# A minibinder for a carboxypeptidase regulatory-like domain-containing protein

The binder covers a sheet of β-strands with a hydrophobic patch bordered by acidic side chains, along with neighbouring loops and a nonpolar helical stretch. This surface belongs to a carboxypeptidase regulatory-like domain-containing protein from Pseudomonadota. All structures and outcomes described here are computed predictions, and none comes from an experiment.

Target sequence: MTAGRRSLACGLAVIIGGLSTPALAHEPILKCVLLDPATVRCRGGYAEGETAQGERLEVIDHADRRLMAGKLGKDGTLTFVRPKGPYYVLFDVGPGHQAIVEHDEISLPRASDRARWVRK

Starting design, a three-helix minibinder of 67 residues: DRRAVRRFVEALRRLAPPPRTRRMAEVYLQRFRRHLEEEIRSGGPGREFVRENLPLIMEIAREELFA

In silico complex, binder last:
Amino acid sequence: MTAGRRSLACGLAVIIGGLSTPALAHEPILKCVLLDPATVRCRGGYAEGETAQGERLEVIDHADRRLMAGKLGKDGTLTFVRPKGPYYVLFDVGPGHQAIVEHDEISLPRASDRARWVRK
Amino acid sequence: DRRAVRRFVEALRRLAPPPRTRRMAEVYLQRFRRHLEEEIRSGGPGREFVRENLPLIMEIAREELFA
Repeated sequence: MTAGRRSLACGLAVIIGGLSTPALAHEPILKCVLLDPATVRCRGGYAEGETAQGERLEVIDHADRRLMAGKLGKDGTLTFVRPKGPYYVLFDVGPGHQAIVEHDEISLPRASDRARWVRK
Repeated sequence: DRRAVRRFVEALRRLAPPPRTRRMAEVYLQRFRRHLEEEIRSGGPGREFVRENLPLIMEIAREELFA
């Protein structure tokens, strides 16, 4: 009869564990730049440096319509055409674990950082 | 009670980066609710706690983000 062990801890842990197991352990990070006036590149990752390859990003306008969705490549990035109107980029890996970048936060990379964003 | 719900919300959010704007906080809350509703539908463990407390969960989550 293991069912009676620590009801309080079991209740909280079970609820959290049932909702999203791997993503709850990792803080998502999302950064985006303009490669040029018409092109956006975003990089997703986790605070501990774990790869986000294959995870989904969504580009959503301010009317909450999804303009596109794609998967992060092996370098942790996704590149897309800059939307004409206001938008945000969402990296959502579970309840309480979202990283969001608003379109007005996205600019050309600093000269010191440009090499990290341009593919060879 | 309200304390138990607050601890539940805090446990889910302890690793989440803070939203930078009110609009981003609203998107965060929308996705948070959607994830919880999907867990209720899928029958995950603790779905009764979430189902019974969803309005209070969302109220407390909003309070935490806009405090």

The binder's second helix lies across the sheet, placing Met24 and Val27 against target Ile100, and Arg31 and His35 beside target Asp92. Each step mutates the parent, meaning the best design so far, and is judged against it.

## The loop after the binder's first helix

What happens when Leu15Gly removes a side chain from this loop?

The modelled interface improves greatly, and the variant becomes the parent. Leu15 rests against target Ala25 and His97, whereas glycine only grazes target Glu27. Binder Leu12 gains contact with target Pro95 and a backbone hydrogen bond to His97, while binder Tyr28 trades packing against target Gly96 for Ile100. A smaller, more flexible residue may let its neighbours settle closer.

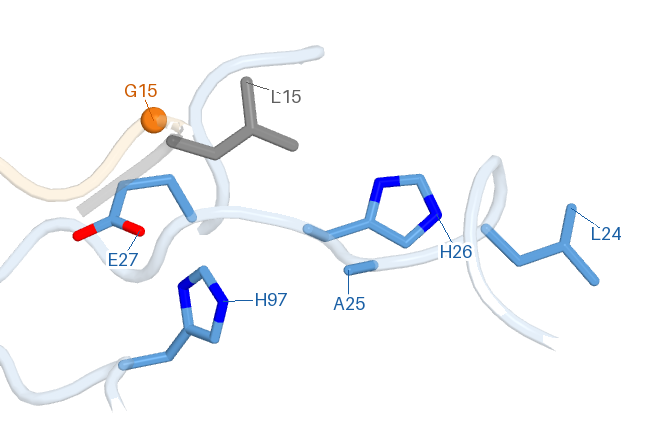
Leu15Gly, with the old residue in gray, the new one in orange, and target Leu24, Ala25, His26, Glu27 and His97 in blue. The close-ups each come from a single predicted structure, whose polar contacts are dashed; the text goes by what most predictions agree on, which may be fewer bonds.

How does the neighbouring mutation Arg14Lys fare?

It performs about the same in silico, so the parent stays. Arginine only brushes target Ala23 and His97, and lysine only His97. Binder Phe8 loses contact with target Ile15 at no evident cost. Either positive side chain seems acceptable at this peripheral position.

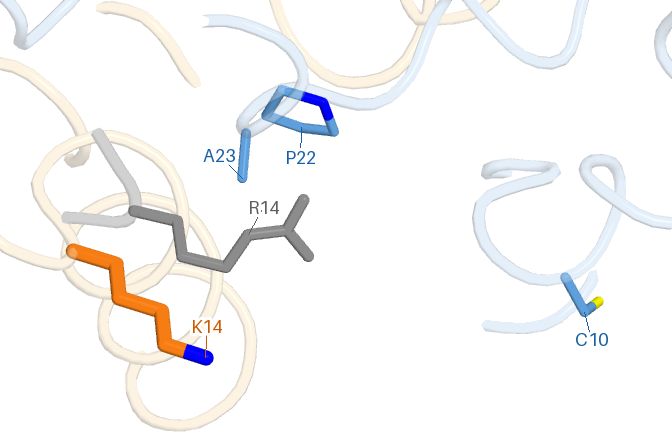
Arg14Lys near target Cys10, Pro22 and Ala23.

## The second helix and the target's sheet

What does Glu39Val do, late in the second helix?

The variant is predicted to bind worse and is set aside. Neither the parent's glutamate nor the valine holds a lasting target contact, so local contacts do not explain the result. Elsewhere, binder Phe49 parts from target Ile15. Valine's β-branched side chain suits helices poorly, which may contribute.

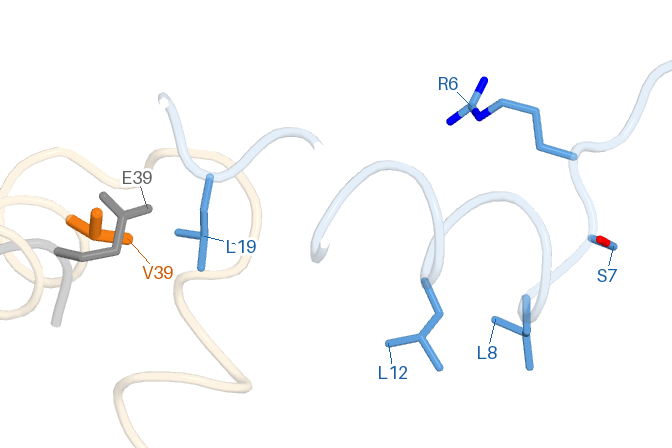
Glu39Val with target Arg6, Ser7, Leu8, Leu12 and Leu19.

Near the start of that helix, what follows from Arg23His?

The modelled interface deteriorates, and arginine stays. Arg23 lies against target His62, hydrogen-bonds to it and forms a salt bridge with Glu102. Histidine touches target His62 and Tyr88 but offers Glu102 only a hydrogen bond. Binder Tyr28 also moves from target Ile100 back to Gly96. A shorter, mostly neutral side chain probably suits this acidic edge less well.

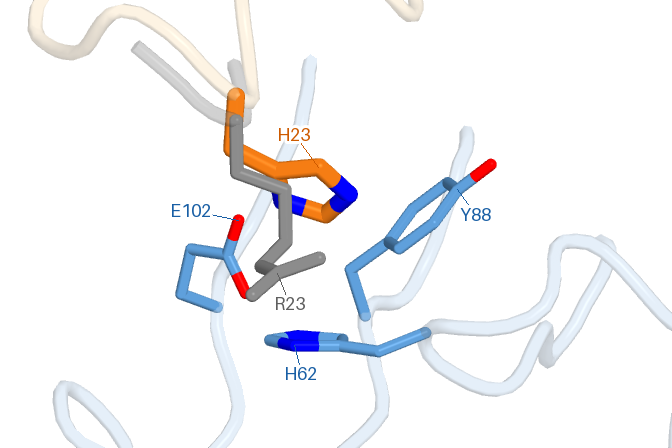
Arg23His beside target His62, Tyr88 and Glu102.

What if both ends of the helix change, in Arg23Ser/Glu39His?

The prediction is essentially unchanged, and neither mutation is carried forward. Serine gives up the arginine's links to target His62 and Glu102, while His39 finds target Gly18 and Leu19. Binder Phe8 and Leu12 also reach target Ile16, and binder Leu36 reaches target Leu19. The new packing may offset the lost polar bonds, but neither mutation is tested alone.

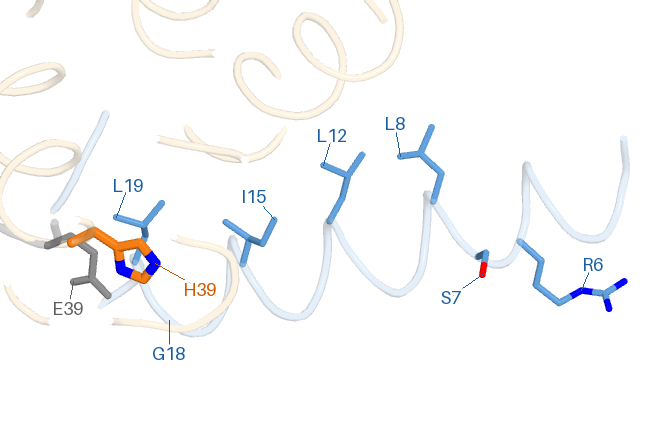
Glu39His among target residues including Leu12, Ile15, Gly18 and Leu19.

How does Arg23Lys, which keeps the positive charge, compare?

It underperforms in silico and is dropped. Lysine pairs with target Asp64 and leans on Tyr88, replacing the bonds to His62 and Glu102. The binder shifts, its Tyr28 gaining a hydrogen bond to the backbone of target Gln98 and its Phe49 leaving target Ile15. Charge alone appears insufficient, perhaps because arginine's broad guanidinium group can engage both original partners together.

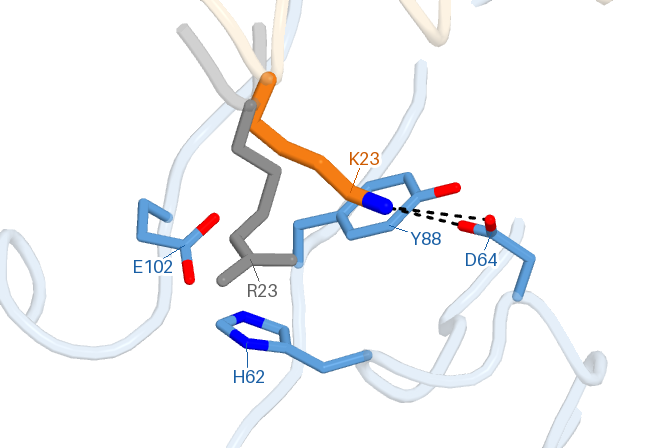
Arg23Lys with target His62, Asp64, Tyr88 and Glu102.

And what of a small amide here, Arg23Asn?

This variant is predicted to bind far worse, leaving the parent in place. It has no reliable placement on the target, so its contacts cannot be read. Asparagine is probably too short to span target His62 and Glu102. Serine is short too, but its variant carries a second mutation that may compensate.

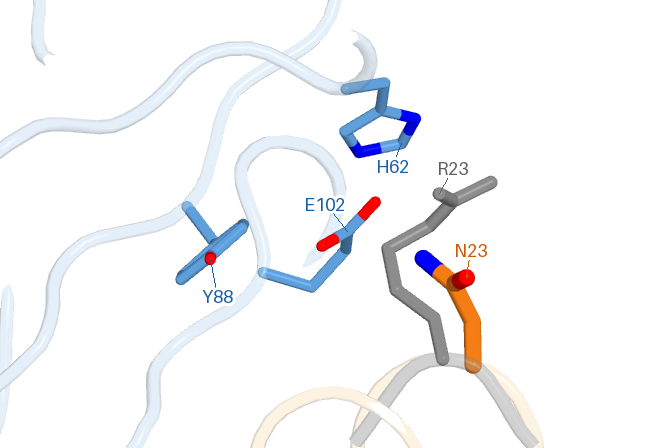
Arg23Asn shown with target His62, Tyr88 and Glu102.

Further along the helix, what is the effect of His35Leu?

The modelled interface deteriorates sharply, so histidine is retained. His35 hydrogen-bonds to target Asp92 and nestles against it, Gly94 and Pro95. Leucine keeps only Pro95, and the binder moves. Its Gln30 gains a hydrogen bond to target Asp64, but its Leu12, Arg31 and Phe32 lose their respective links to target His97, Gln98 and Pro95. The polar ring likely helps hold the helix in register.

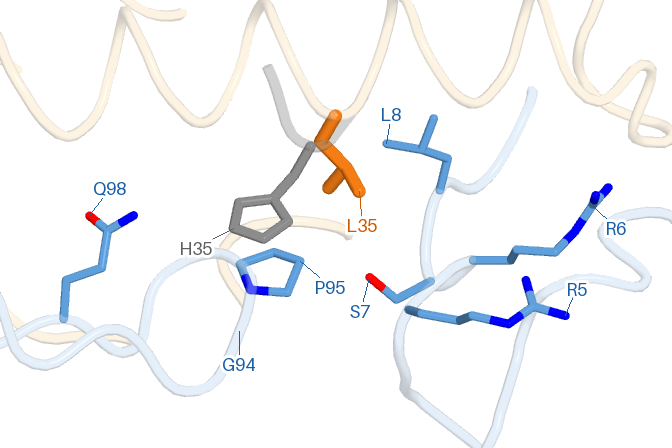
His35Leu near target residues including Gly94, Pro95 and Gln98.

What happens when Tyr28Gly removes a ring from the middle of the helix?

The variant outperforms the parent in silico and takes its place. Tyrosine lies against target Gln98 and Ile100, while glycine scarcely reaches Gln98. The salt bridge from binder Arg20 to target Glu105 also disappears. These losses do not explain the gain, though the ring may have been crowding the helix away from the sheet.

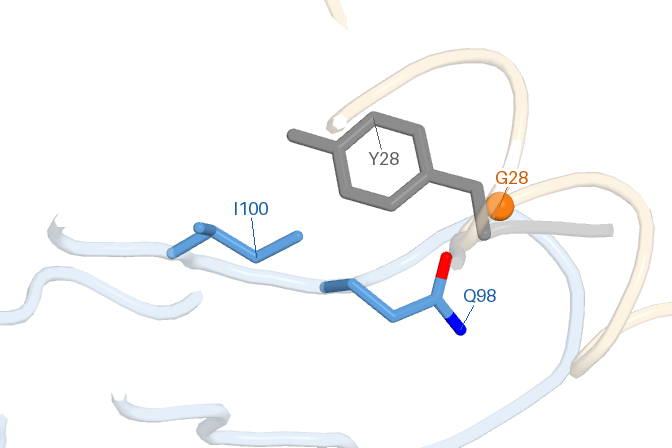
Tyr28Gly opposite target Gln98 and Ile100.

With Gly28 in place, how does His35Ile do?

Predicted binding is far worse, and the mutation is discarded. Histidine's contacts with target Asp92, Gly94 and Pro95 have no clear replacement, because the variant cannot be positioned with confidence. Like leucine, isoleucine has no side-chain hydrogen bond to offer aspartate, suggesting that hydrophobic bulk is not enough here.

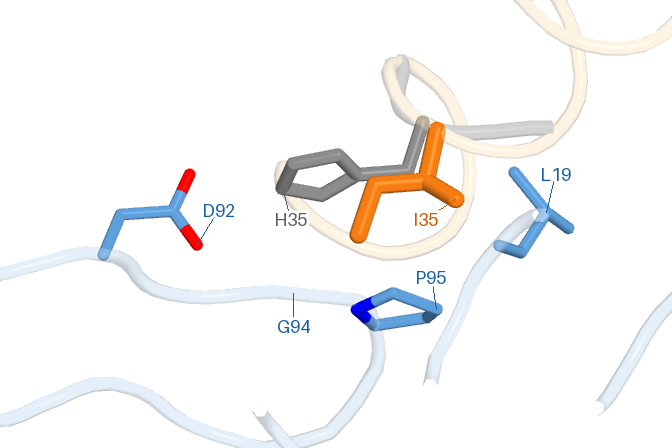
His35Ile, laid onto the parent's pose, with target Leu19, Asp92, Gly94 and Pro95.

## The target's loops and their surroundings

What comes of Ala11Tyr/Pro17Arg, in the first helix and the following loop?

The pair is predicted to bind better, and both mutations enter the parent. Ala11 touches target Ile16, whereas Tyr11 only skims target Leu24. Where Pro17 simply rests on target Glu27, Arg17 makes a salt bridge and a backbone hydrogen bond with it, plus a hydrogen bond to the backbone of target Pro28. Binder Arg20 also regains target Glu105. The polar network is a plausible cause, although neither mutation is isolated.

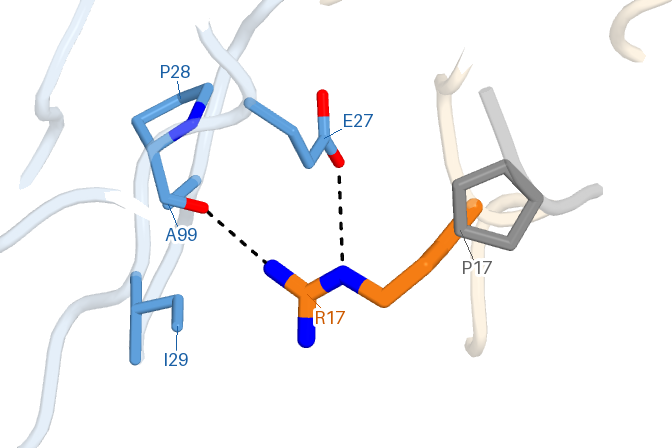
Pro17Arg beside target Glu27, Pro28, Ile29 and Ala99.

How does the second helix respond to Phe32Glu?

The variant underperforms by a wide margin in silico and is not kept. Glutamate preserves the ring's contacts with target Pro95 and Gly96, even adding a hydrogen bond to the Gly96 backbone, so the contacts alone give no explanation. Partly burying a charge against this uncharged turn probably costs more than the bond returns.

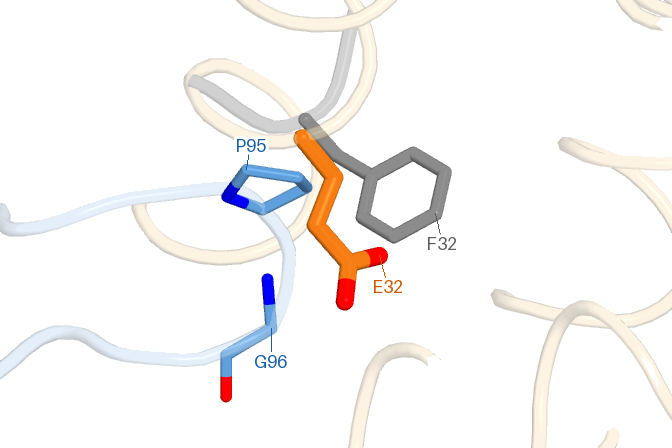
Phe32Glu against target Pro95 and Gly96.

What does a larger side chain do in the first helix, as in Leu12Trp?

The modelled interface deteriorates severely, and leucine remains. Both residues touch target Pro95 and make a backbone hydrogen bond to His97. With tryptophan, however, the binder is displaced and its Phe8 loses target Ile15. The indole may be too bulky for the available space.

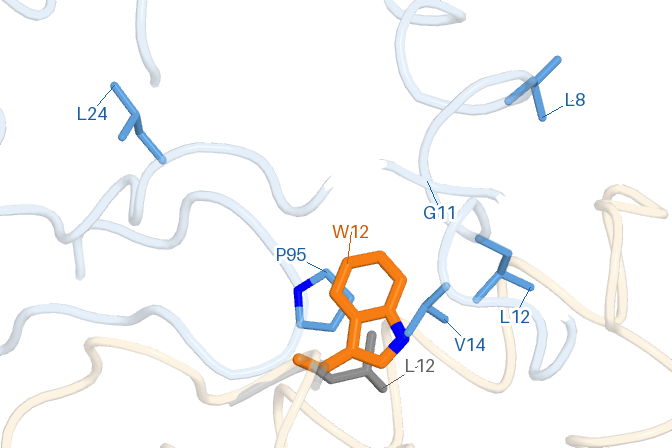
Leu12Trp with target Leu8, Gly11, Leu12, Val14, Leu24 and Pro95.

In the third helix, what is the result of Gly46Ile?

The variant is roughly level with the parent in silico and is not adopted. Glycine has no persistent partner, while isoleucine reaches target Ile15 and Leu19. Extra hydrophobic contact at this margin seems to bring little net benefit.

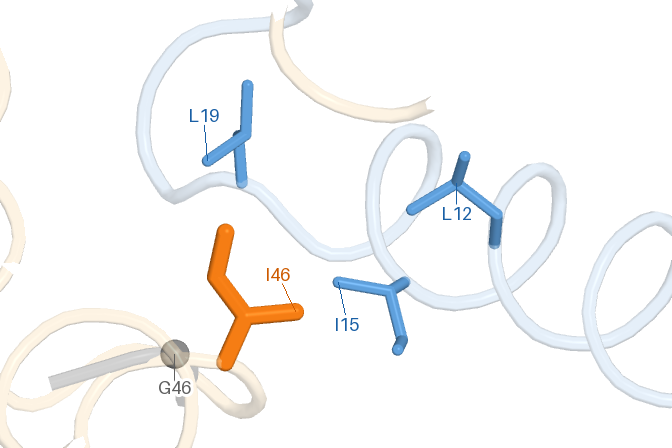
Gly46Ile near target Leu12, Ile15 and Leu19.

How does Arg17Glu/Glu39Pro, in the loop and second helix, turn out?

It is predicted to bind worse, so the parent stands. Glu17 keeps the backbone hydrogen bond to target Glu27 but loses the salt bridge and the bond to target Pro28. Position 39 lacks a stable contact either way, and binder Phe8 leaves target Ile15. Repulsion between glutamates and distortion of the helix by proline are both plausible, and this step cannot separate them.

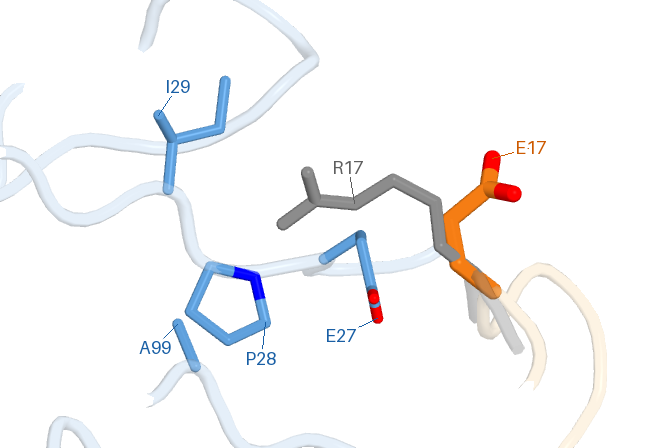
Arg17Glu with target Glu27, Pro28, Ile29 and Ala99.

What happens when neighbours in the second helix change together, in Arg31Gln/Phe32Ile?

The double mutant underperforms in silico and is left behind. Gln31 still touches target Leu90, Asp92 and Gln98, but lacks arginine's salt bridges to Glu58 and Asp92. Ile32 meets target Pro95 and Gly96, as phenylalanine does. Lost charge pairing is a likely cause, though losing the ring may also matter.

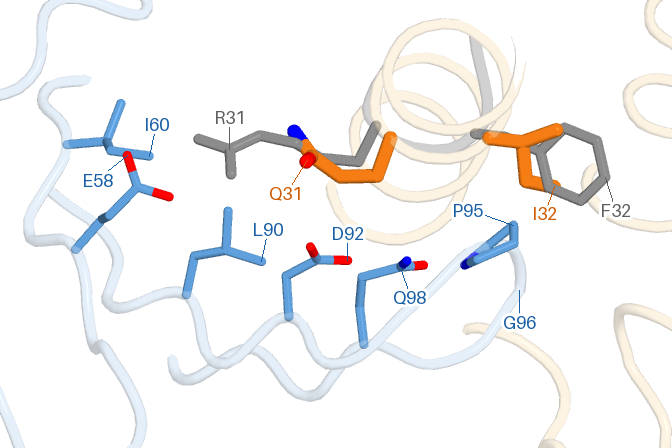
Arg31Gln/Phe32Ile facing target Glu58, Ile60, Leu90, Asp92, Pro95, Gly96 and Gln98.

## The interface as a whole

The best design of the series carries Ala11Tyr/Leu15Gly/Pro17Arg/Tyr28Gly. It is predicted to bind far better than the starting design, and its interface is modelled with confidence.

Its sequence: DRRAVRRFVEYLRRGARPPRTRRMAEVGLQRFRRHLEEEIRSGGPGREFVRENLPLIMEIAREELFA

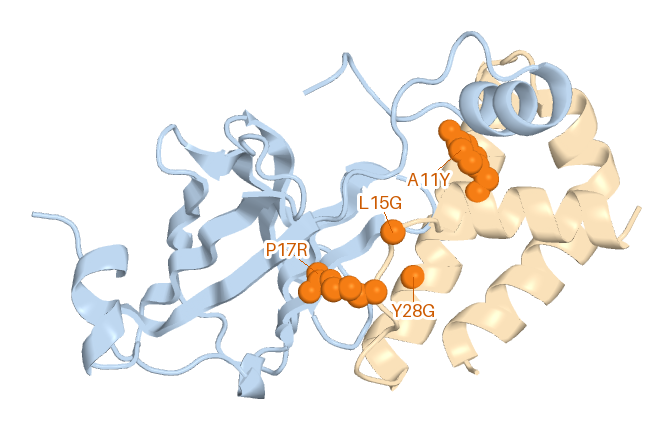
The whole final complex, with the target in pale blue, the binder in pale orange and the side chains that differ from the start as orange spheres.

The predictions favor a binder that meets the target's acidic residues with arginines: Arg17 at Glu27, Arg20 at Glu105, Arg23 at Glu102 and nearby His62, and Arg31 at Glu58 and Asp92. They also favor histidine at binder position 35, where it can hydrogen-bond to target Asp92 while fitting against Gly94 and Pro95.

Between these polar anchors, the preferred side chains are nonpolar. Binder Leu12 and Phe32 meet the turn around target Pro95. Binder Met24 and Val27 cover the sheet's hydrophobic patch, and Phe8 and Phe49 touch the target's helix, although none of these four is varied. Glycine is favored over the original bulky residues at binder positions 15 and 28.

The changes to avoid in the binder, by these predictions, are aliphatic residues at 35, glutamate at 32, tryptophan at 12, valine at 39, and replacing Arg23 with nothing to compensate. Added contact alone does not ensure better predicted binding: this surface appears to favor well-placed charges and side chains that fit the space it offers.